User: The target is a bacterial DUF4143 domain-containing protein, possibly just one domain of it.

Target sequence: MSVLEASYIVFLLPPHQRNLGKRVVKMPKLYFLDAALAASLMGIQTTTQLAIHPLRGALFETLIVSEFLKARFNAGLVSNLFFWRDNVGLEVDLLLEEPAGLMPVEIKSSATVTGDLFKGLRKWLAIAGDAARQPRLVCAAPASYQREGIDVRRWQEAAG

The starting design is a 63-residue minibinder: MKEKIKRLLKLMLKVDQDELFEEFAEIYERFARVDRSGLSRAEKNEAHVEAAIEILERYLEKQ

Structure prediction before any mutation:
Amino acid sequence: MSVLEASYIVFLLPPHQRNLGKRVVKMPKLYFLDAALAASLMGIQTTTQLAIHPLRGALFETLIVSEFLKARFNAGLVSNLFFWRDNVGLEVDLLLEEPAGLMPVEIKSSATVTGDLFKGLRKWLAIAGDAARQPRLVCAAPASYQREGIDVRRWQEAAG
Amino acid sequence: MKEKIKRLLKLMLKVDQDELFEEFAEIYERFARVDRSGLSRAEKNEAHVEAAIEILERYLEKQ
């Protein structure tokens, strides 16, 4: 089986249609799912170049989205990944649709976890109420831990 | 295929995805048609990349 037959290269991440009392964006986002190849094709050859690159955040987001999608496909399941955005710009990077509800995931390339990183998640949780499940922040921190009810994950443990 | 992927990435960097309403509807329809086909995964991947390139290039030509 070729690499192309075993994986997706581009993916349309659909918006979640549950409005939660808000007007929501209806158009998908286009993702390129091979972050290492994307970095290579952009001329990023070293970790030093990546660390200061203006597209570091976009590449990190692509890496994390692809990890969630791969986890689904490796389990033999279809994608349950969405994003959520209302008409005034509140956005959650990923919503995972699960039987018990919606798990919100924020993706930040920061290695340092500050309170500002939780603002969007907390706003969304207030809107979603009982629909929300264990919120997650995926970041470049060196360890995973719980902070103020949010599951902080280092990127290596993003989808686990 | 490498050159097509490089081309697509450059296009994605040039566009503001928030402005791509009609284009994303078209991409969605093309991807859905490809996904329903009997093509192999490799052929579907290539068709997806080609469709995205075509539609984004057309968008940028219109400005």
């Amino acid at each position: 089986m070729s690499v192309l037959e075993a994986s997706y290269i581009v993916f349309l991440l659909p918006p979640h249609q549950r409005n939660l009392g808000k007007r929501v964006v209806k158009m998908p986002k286009l993702y390129f799912l091979d972050a290492a190849l994307a970095a290579s094709l952009m001329g990023i050859q070293t970790t030093t170049q990546l660390a200061i690159h203006p597209l570091r955040g976009a590449l990190f987001e692509t890496l994390i989205v692809s990890e969630f999608l791969k986890a689904r496909f490796n389990a033999g399941l279809v994608s349950n990944l969405f994003f959520w955005r209302d008409n005034v710009g509140l956005e959650v990077d990923l919503l995972l649709e699960e039987p018990a509800g919606l798990m919100p995931v924020e993706i930040k390339s920061s290695a340092t976890v500050t309170g500002d990183l939780f603002k969007g998640l907390r706003k969304w949780l207030a809107i979603a109420g009982d629909a929300a499940r264990q919120p997650r922040l995926v970041c470049a921190a060196p360890a995973s831990y719980q902070r103020e009810g949010i599951d902080v994950r280092r990127w290596q443990e993003a989808a686990g | 295929m490498k050159e097509k992927i490089k081309r697509l990435l450059k296009l994605m960097l040039k566009v503001d995805q928030d402005e791509l309403f009609e284009e994303f509807a078209e991409i969605y329809e093309r991807f859905a048609r490809v996904d329903r086909s009997g093509l192999s995964r490799a052929e579907k991947n290539e068709a997806h990349v080609e469709a995205a390139i075509e539609i984004l290039e057309r968008y940028l030509e219109k400005q």

What is the site like?

Expert: It includes the target's helical Leu37, Ala38, Leu41 and Met42, strand residues such as Val10, Leu12, Leu30, Phe32 and Arg85, and loop residues such as Ile9 and Met27. All structures and binding effects here are computed predictions, not experimental findings.

User: In the first round, does binding rise with leucine in place of the binder's Ala42?

Expert: No, predicted binding stays flat. Neither the start nor this third-helix variant settles into a reliable pose, so there are no contacts to compare. The start remains the running best.

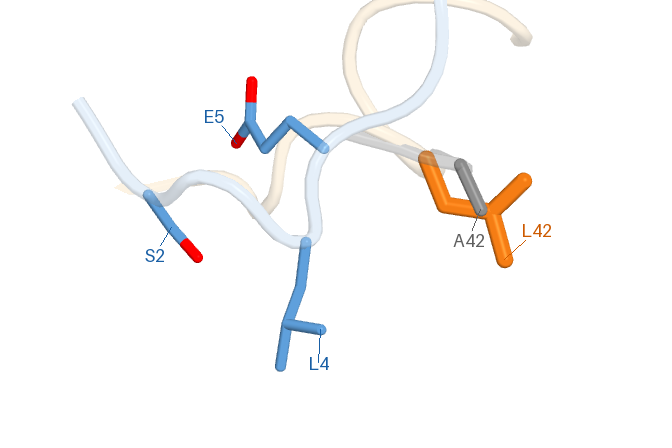
Leucine in place of Ala42 near target Ser2, Leu4 and Glu5, with the old side chain gray, the new one orange and target residues blue. Throughout, dashed lines are the polar contacts of just the one model drawn; the text goes by what most predictions agree on, which may be fewer bonds.

User: Is glutamine in place of Arg41 deleterious to binding?

Expert: No, it is predicted to be neutral. Removing this positive charge from the third helix leaves the placement just as uncertain, and the change is not kept.

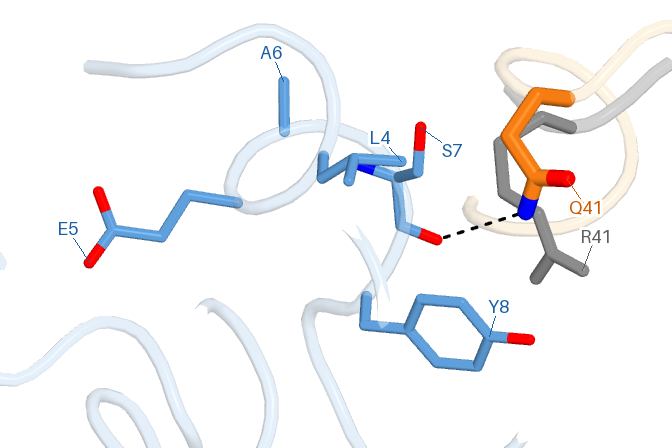
Glutamine in place of Arg41, with target Leu4, Glu5, Ser7 and Tyr8.

User: Imagine the running best with methionine in place of Ile5. How would its affinity compare?

Expert: Predicted affinity is higher, and this becomes the running best. A credible pose now appears, with Met5, in the first helix, resting against the target's Ile9, Phe32, Asp34 and Leu37. Methionine is longer and more flexible than isoleucine, which may let it fit this largely hydrophobic patch.

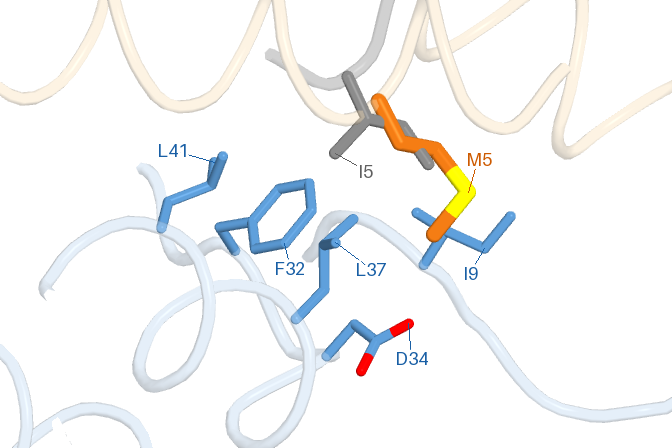
Methionine in place of Ile5, with target Ile9, Phe32, Asp34, Leu37 and Leu41.

User: Tighter or looser binding with methionine in place of Asp18?

Expert: Looser, by prediction, so Asp18 stays. This loop residue forms a salt bridge with the target's Arg85, which uncharged methionine only grazes. Losing the charge pair probably outweighs a new contact between binder Phe31 and target Leu12.

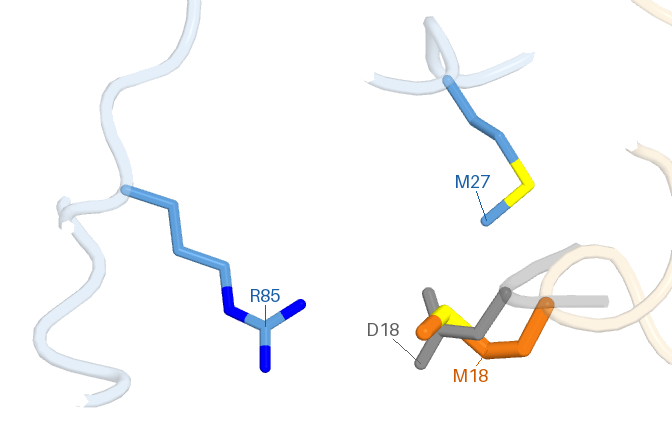
Methionine in place of Asp18, with target Met27 and Arg85.

User: Rate glycine in place of Val49 as positive, negative or null for affinity.

Expert: Negative, the prediction says, and it is dropped. Val49, in the third helix, lies against the target's Ile9, while glycine merely brushes target Val10. The binder's Asn45 also shifts from target Ile9 to Tyr8. Uncovering Ile9 is a likely cost, and glycine may loosen the helix too.

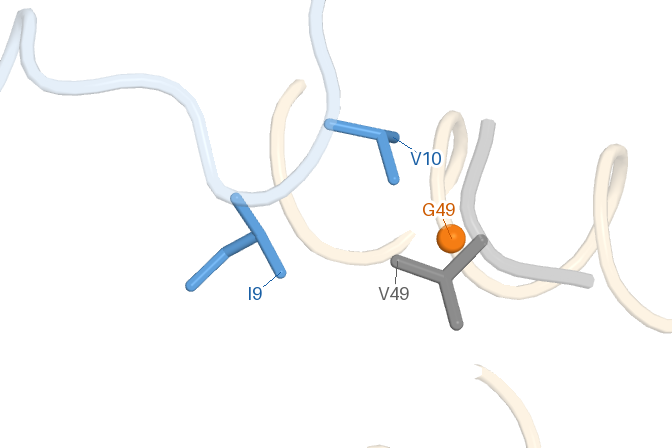
Glycine in place of Val49, with target Ile9 and Val10.

User: Determine whether binding rises with glycine in place of Tyr28.

Expert: Yes, predicted binding rises, giving a new running best. Tyr28, in the second helix, presses on the target's Leu12. Glycine hardly reaches it, but the binder's Phe31 now makes that contact, while binder Asp18 loses its salt bridge to target Arg85. Removing the ring may let the helix sit better, though the contacts alone don't explain the gain.

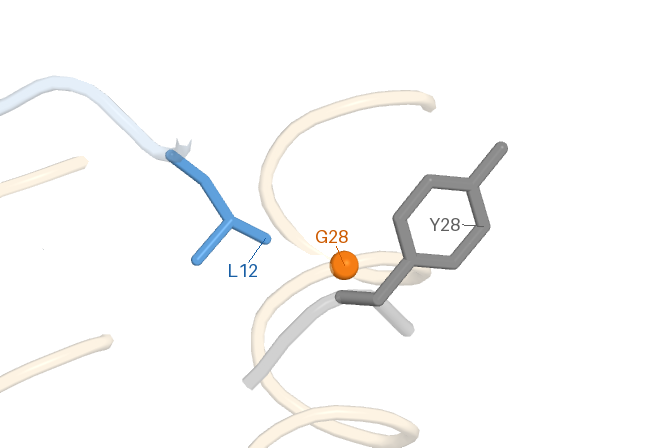
Glycine in place of Tyr28, with target Leu12.

User: Take methionine in place of Lys10, phenylalanine in place of Gln17 and asparagine in place of His48. Is that deleterious?

Expert: Yes, severely so in the prediction, and the set is discarded. No dependable pose remains. Beforehand, Lys10 and His48 only skim the target's Leu41 and Val10, respectively, whereas loop residue Gln17 lies against target Leu30 and hydrogen-bonds to its backbone. Phenylalanine's side chain cannot make that bond, which makes it a suspect, but this round cannot separate the changes.

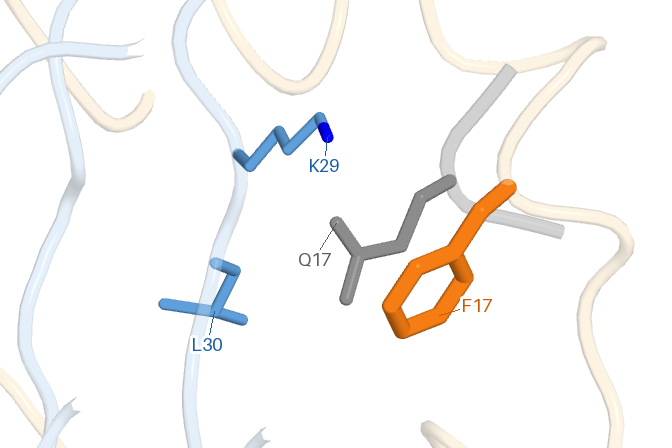
Phenylalanine in place of Gln17, with target Lys29 and Leu30.

User: Picture a version differing from the running best only by methionine in place of Leu20. How does it compare?

Expert: Its computed affinity is lower, so Leu20 stays. Either side chain at this loop position makes only glancing contact with the target's Met27, and binder Leu13 even gains contact with target Met42. The contacts don't account for the decline.

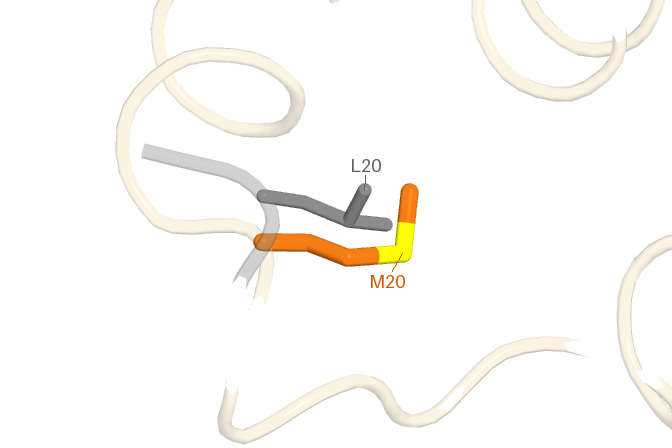
Methionine in place of Leu20, with no target residue close enough to draw.

User: Tighter or looser with valine in place of Leu9, tyrosine in place of Leu20 and tyrosine in place of Phe31?

Expert: Far looser in the model, with no trustworthy pose, so none is kept. Leu9, in the first helix, nestles among the target's Phe32, Ala38 and Leu41. Phe31, in the second, covers target Val10, Leu12 and Leu30, while Leu20 scarcely meets target Met27. Valine could leave a gap and a tyrosine hydroxyl could be awkward to bury, but neither is tested alone.

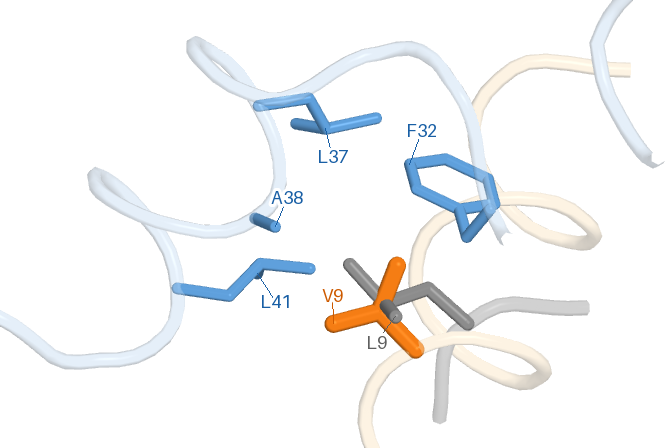
Valine in place of Leu9, with target Phe32, Leu37, Ala38 and Leu41.

User: How would you rate arginine in place of Lys2?

Expert: Null for predicted affinity, most likely. Near the start of the first helix, both positive side chains just brush the target's Leu37. The running best stands.

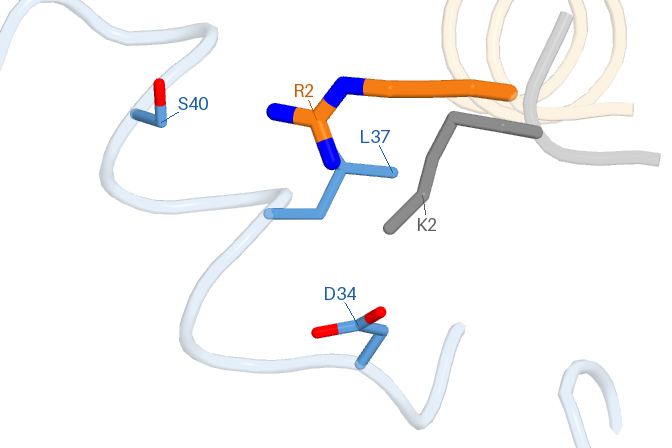
Arginine in place of Lys2, with target Asp34, Leu37 and Ser40.

User: Does binding rise with tryptophan in place of Gln17?

Expert: No, predicted binding falls sharply, and Gln17 stays. With this change alone, the design loses its defined pose. Glutamine's slim amide can hydrogen-bond to the backbone of target Leu30, and a bulky ring probably cannot fit the same way. That would also suit the earlier result involving phenylalanine here.

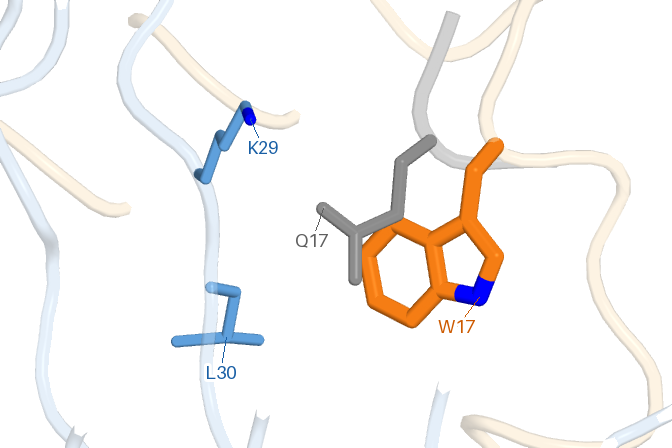
Tryptophan in place of Gln17, with target Lys29 and Leu30.

User: Is leucine in place of Lys2 deleterious?

Expert: No, it is modelled as neutral and is not adopted. Leucine sits more fully against the target's Leu37 than lysine does, yet this extra hydrophobic contact, apparently at the rim of the site, brings no clear benefit.

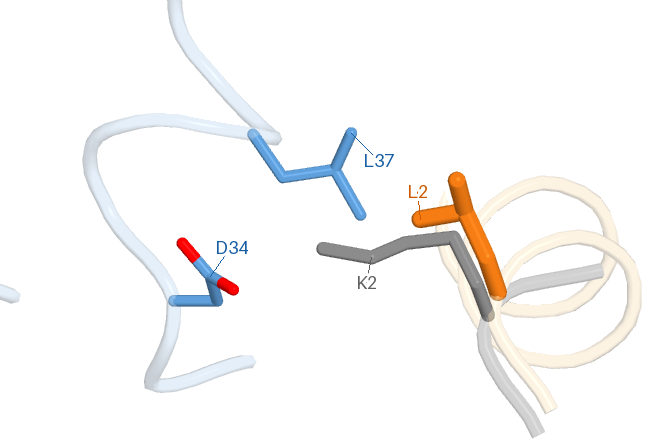
Leucine in place of Lys2, with target Asp34 and Leu37.

User: Imagine isoleucine in place of Met5, proline in place of Phe21 and phenylalanine in place of Val49. How would affinity compare?

Expert: Predicted affinity is much lower, and the set is dropped. The pose shifts. Ile5 keeps the target's Ile9 but loses Phe32, Asp34 and Leu37. Pro21 lacks phenylalanine's contact with target Met27, and Phe49 only grazes target Ser7 and Ile9.

Elsewhere, binder Lys6 leaves target Leu37, and binder Phe24 leaves target Leu12 and Met27. Binder Asp18 gains a backbone hydrogen bond to target Arg85 but nears the like-charged Glu91. Undoing the earlier gain at position 5 plausibly contributes, though the blame can't be divided.

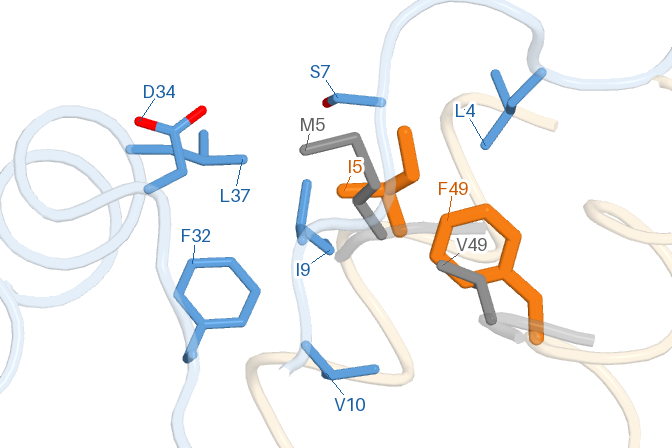
Isoleucine in place of Met5 and phenylalanine in place of Val49, with target Ser7, Ile9, Val10, Phe32, Asp34 and Leu37.

User: Tighter or looser with proline in place of Phe21, methionine in place of Phe24 and methionine in place of Ala25?

Expert: Tighter, as predicted, and all three second-helix changes enter the running best. Pro21 keeps contact with the target's Met27. Met24 gives up target Leu12 and adds Lys29, while retaining Met27, Pro28 and Leu30. Met25 reaches target Lys26 and Met27, where alanine has no lasting contact.

Binder Asp18 regains its salt bridge to target Arg85, and binder Leu13 meets target Met42, although binder Met5 and Leu8 lose target Asp34 and Val10, respectively. Flexible methionines may mould to the target's loop, and proline often suits the start of a helix, but the credit belongs to the set.

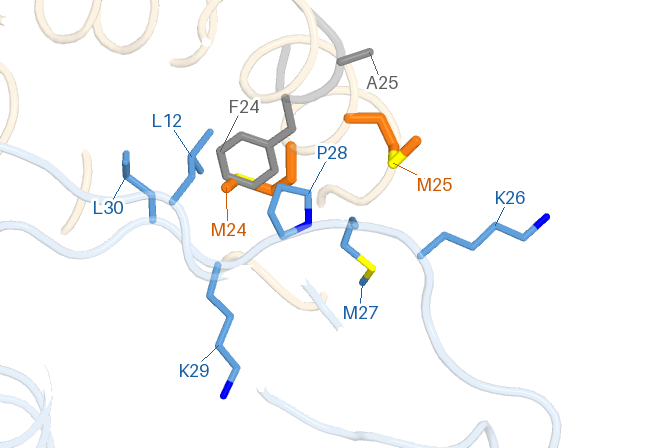
Methionines in place of Phe24 and Ala25, with target Leu12, Lys26, Met27, Pro28, Lys29 and Leu30.

User: Rate glutamine in place of His48: positive, negative or null?

Expert: Most likely null, going by the prediction, so His48 stays. This third-helix residue leans on the target's Val10, and glutamine makes only light contact there. The ring's packing seems to matter little.

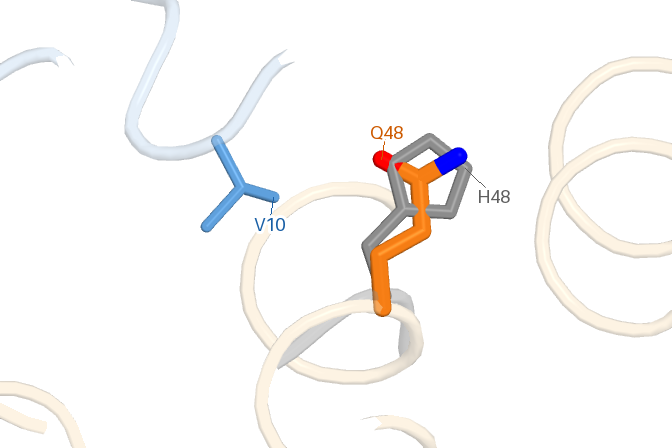
Glutamine in place of His48, with target Val10.

User: Determine whether binding rises with glycine in place of Leu9, valine in place of Leu13 and lysine in place of Met24.

Expert: No, computed binding falls steeply, and the set is rejected. The pose becomes uncertain. In the running best, Leu9 contacts the target's Phe32, Leu37, Ala38 and Leu41, Leu13 contacts target Met42, and Met24 runs along target Met27 through Leu30. The changes strip hydrophobic bulk from the first helix and put a positive charge near target Lys29, and any of them could contribute.

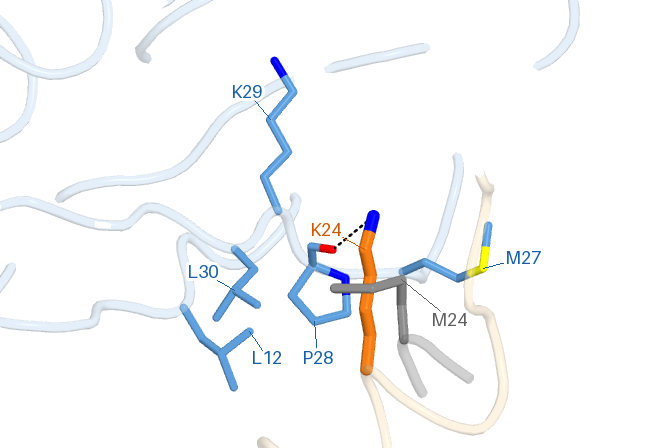
Lysine in place of Met24, with target Leu12, Met27, Pro28, Lys29 and Leu30.

User: Is it deleterious to have arginine in place of Lys2, methionine in place of Leu13 and leucine in place of Val49?

Expert: No, the expected effect is neutral, and the running best is unchanged. Arg2 comes into faint contact with the target's Leu37, Met13 adds target Leu41 to Met42, and Leu49 holds target Ile9 as valine does. Binder Leu8 also picks up target Leu30. These swaps preserve each side chain's character, which may be why they are tolerated.

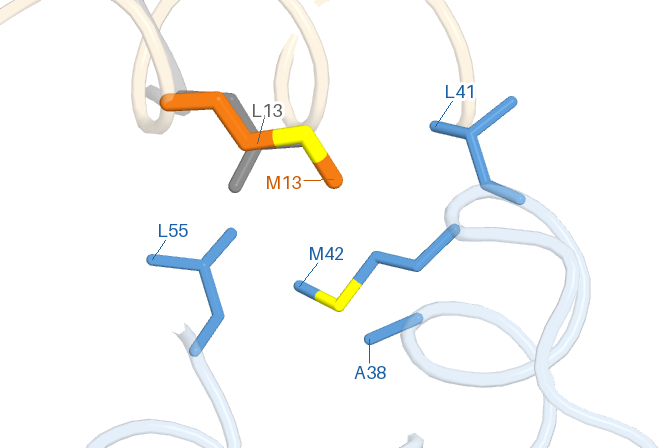
Methionine in place of Leu13, with target Ala38, Leu41, Met42 and Leu55.

User: Suppose the running best has leucine in place of Ile27, glutamate in place of Asp35 and glutamine in place of His48. How does it compare?

Expert: Predicted affinity is roughly unchanged, so these are not carried forward. In the second helix, Leu27 adds the target's Leu30 to the existing Leu12 contact, and Glu35 just reaches target Tyr8. Gln48 eases off target Val10, which binder Val49 now contacts. These small shifts may cancel or simply matter little.

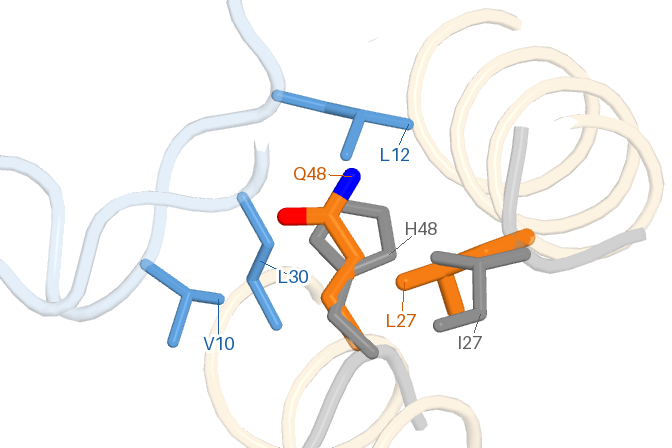
Leucine in place of Ile27 and glutamine in place of His48, with target Val10, Leu12 and Leu30.

User: Tighter or looser with aspartate in place of Glu22?

Expert: Neither, really, in the prediction, and Glu22 stays. Neither acidic side chain at this second-helix position engages the target consistently, so shortening it has little to disturb.

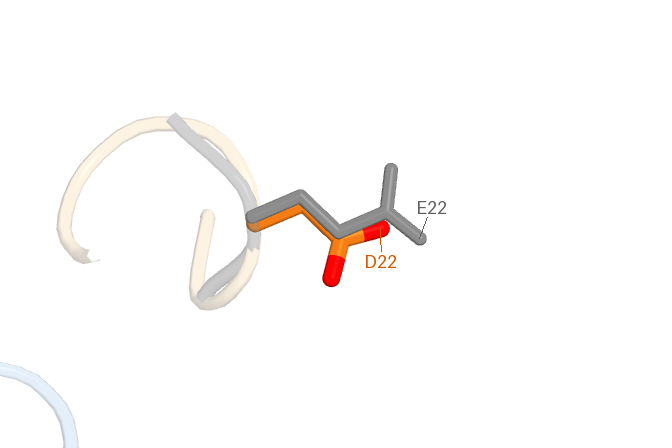
Aspartate in place of Glu22, with no target residue close enough to draw.

User: Which design comes out best overall?

Expert: It is the one carrying Met5, Pro21, Met24, Met25 and Gly28. It is predicted to bind far better than the start, with a confidently modelled interface.

Final sequence: MKEKMKRLLKLMLKVDQDELPEEMMEIGERFARVDRSGLSRAEKNEAHVEAAIEILERYLEKQ

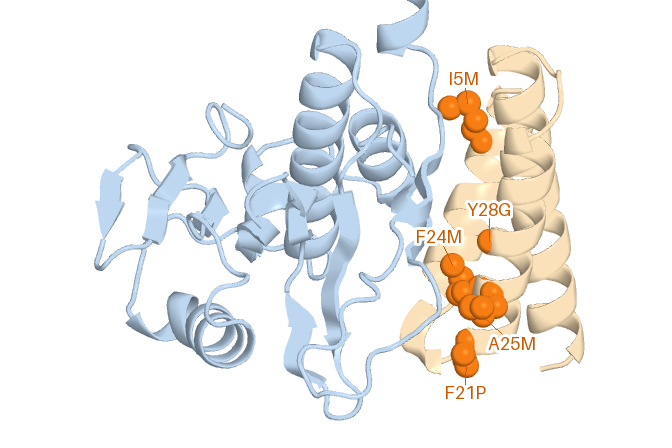
The whole final complex, with the target pale blue, the binder pale orange and side chains that differ from the start as orange spheres.

User: What does this target want from a binder?

Expert: The predictions favor broad hydrophobic coverage with well-placed polar contacts. On the binder's first helix, they favor flexible methionine at 5, with Leu9 and Leu13 alongside, covering the target's Ile9, Phe32, Leu37, Ala38, Leu41 and Met42. On the second, they favor Pro21, Met24 and Met25 as a group along target Lys26 through Leu30, and glycine over tyrosine at 28, with Ile27 and Phe31 meeting target Leu12. On the third, a medium-sized aliphatic side chain at 49 covers target Ile9.

In the binder's loop, they favor Gln17 for its hydrogen bond to the backbone of target Leu30, and Asp18 opposite target Arg85, though one round improves while losing that salt bridge. Binder positions 2, 22 and 48 tolerate the single changes tried.

The predictions argue against a bulky aromatic at 17, methionine at 18 or 20, and glycine at 49. Shrinking Leu9 also looks risky, although it is only tested alongside other changes.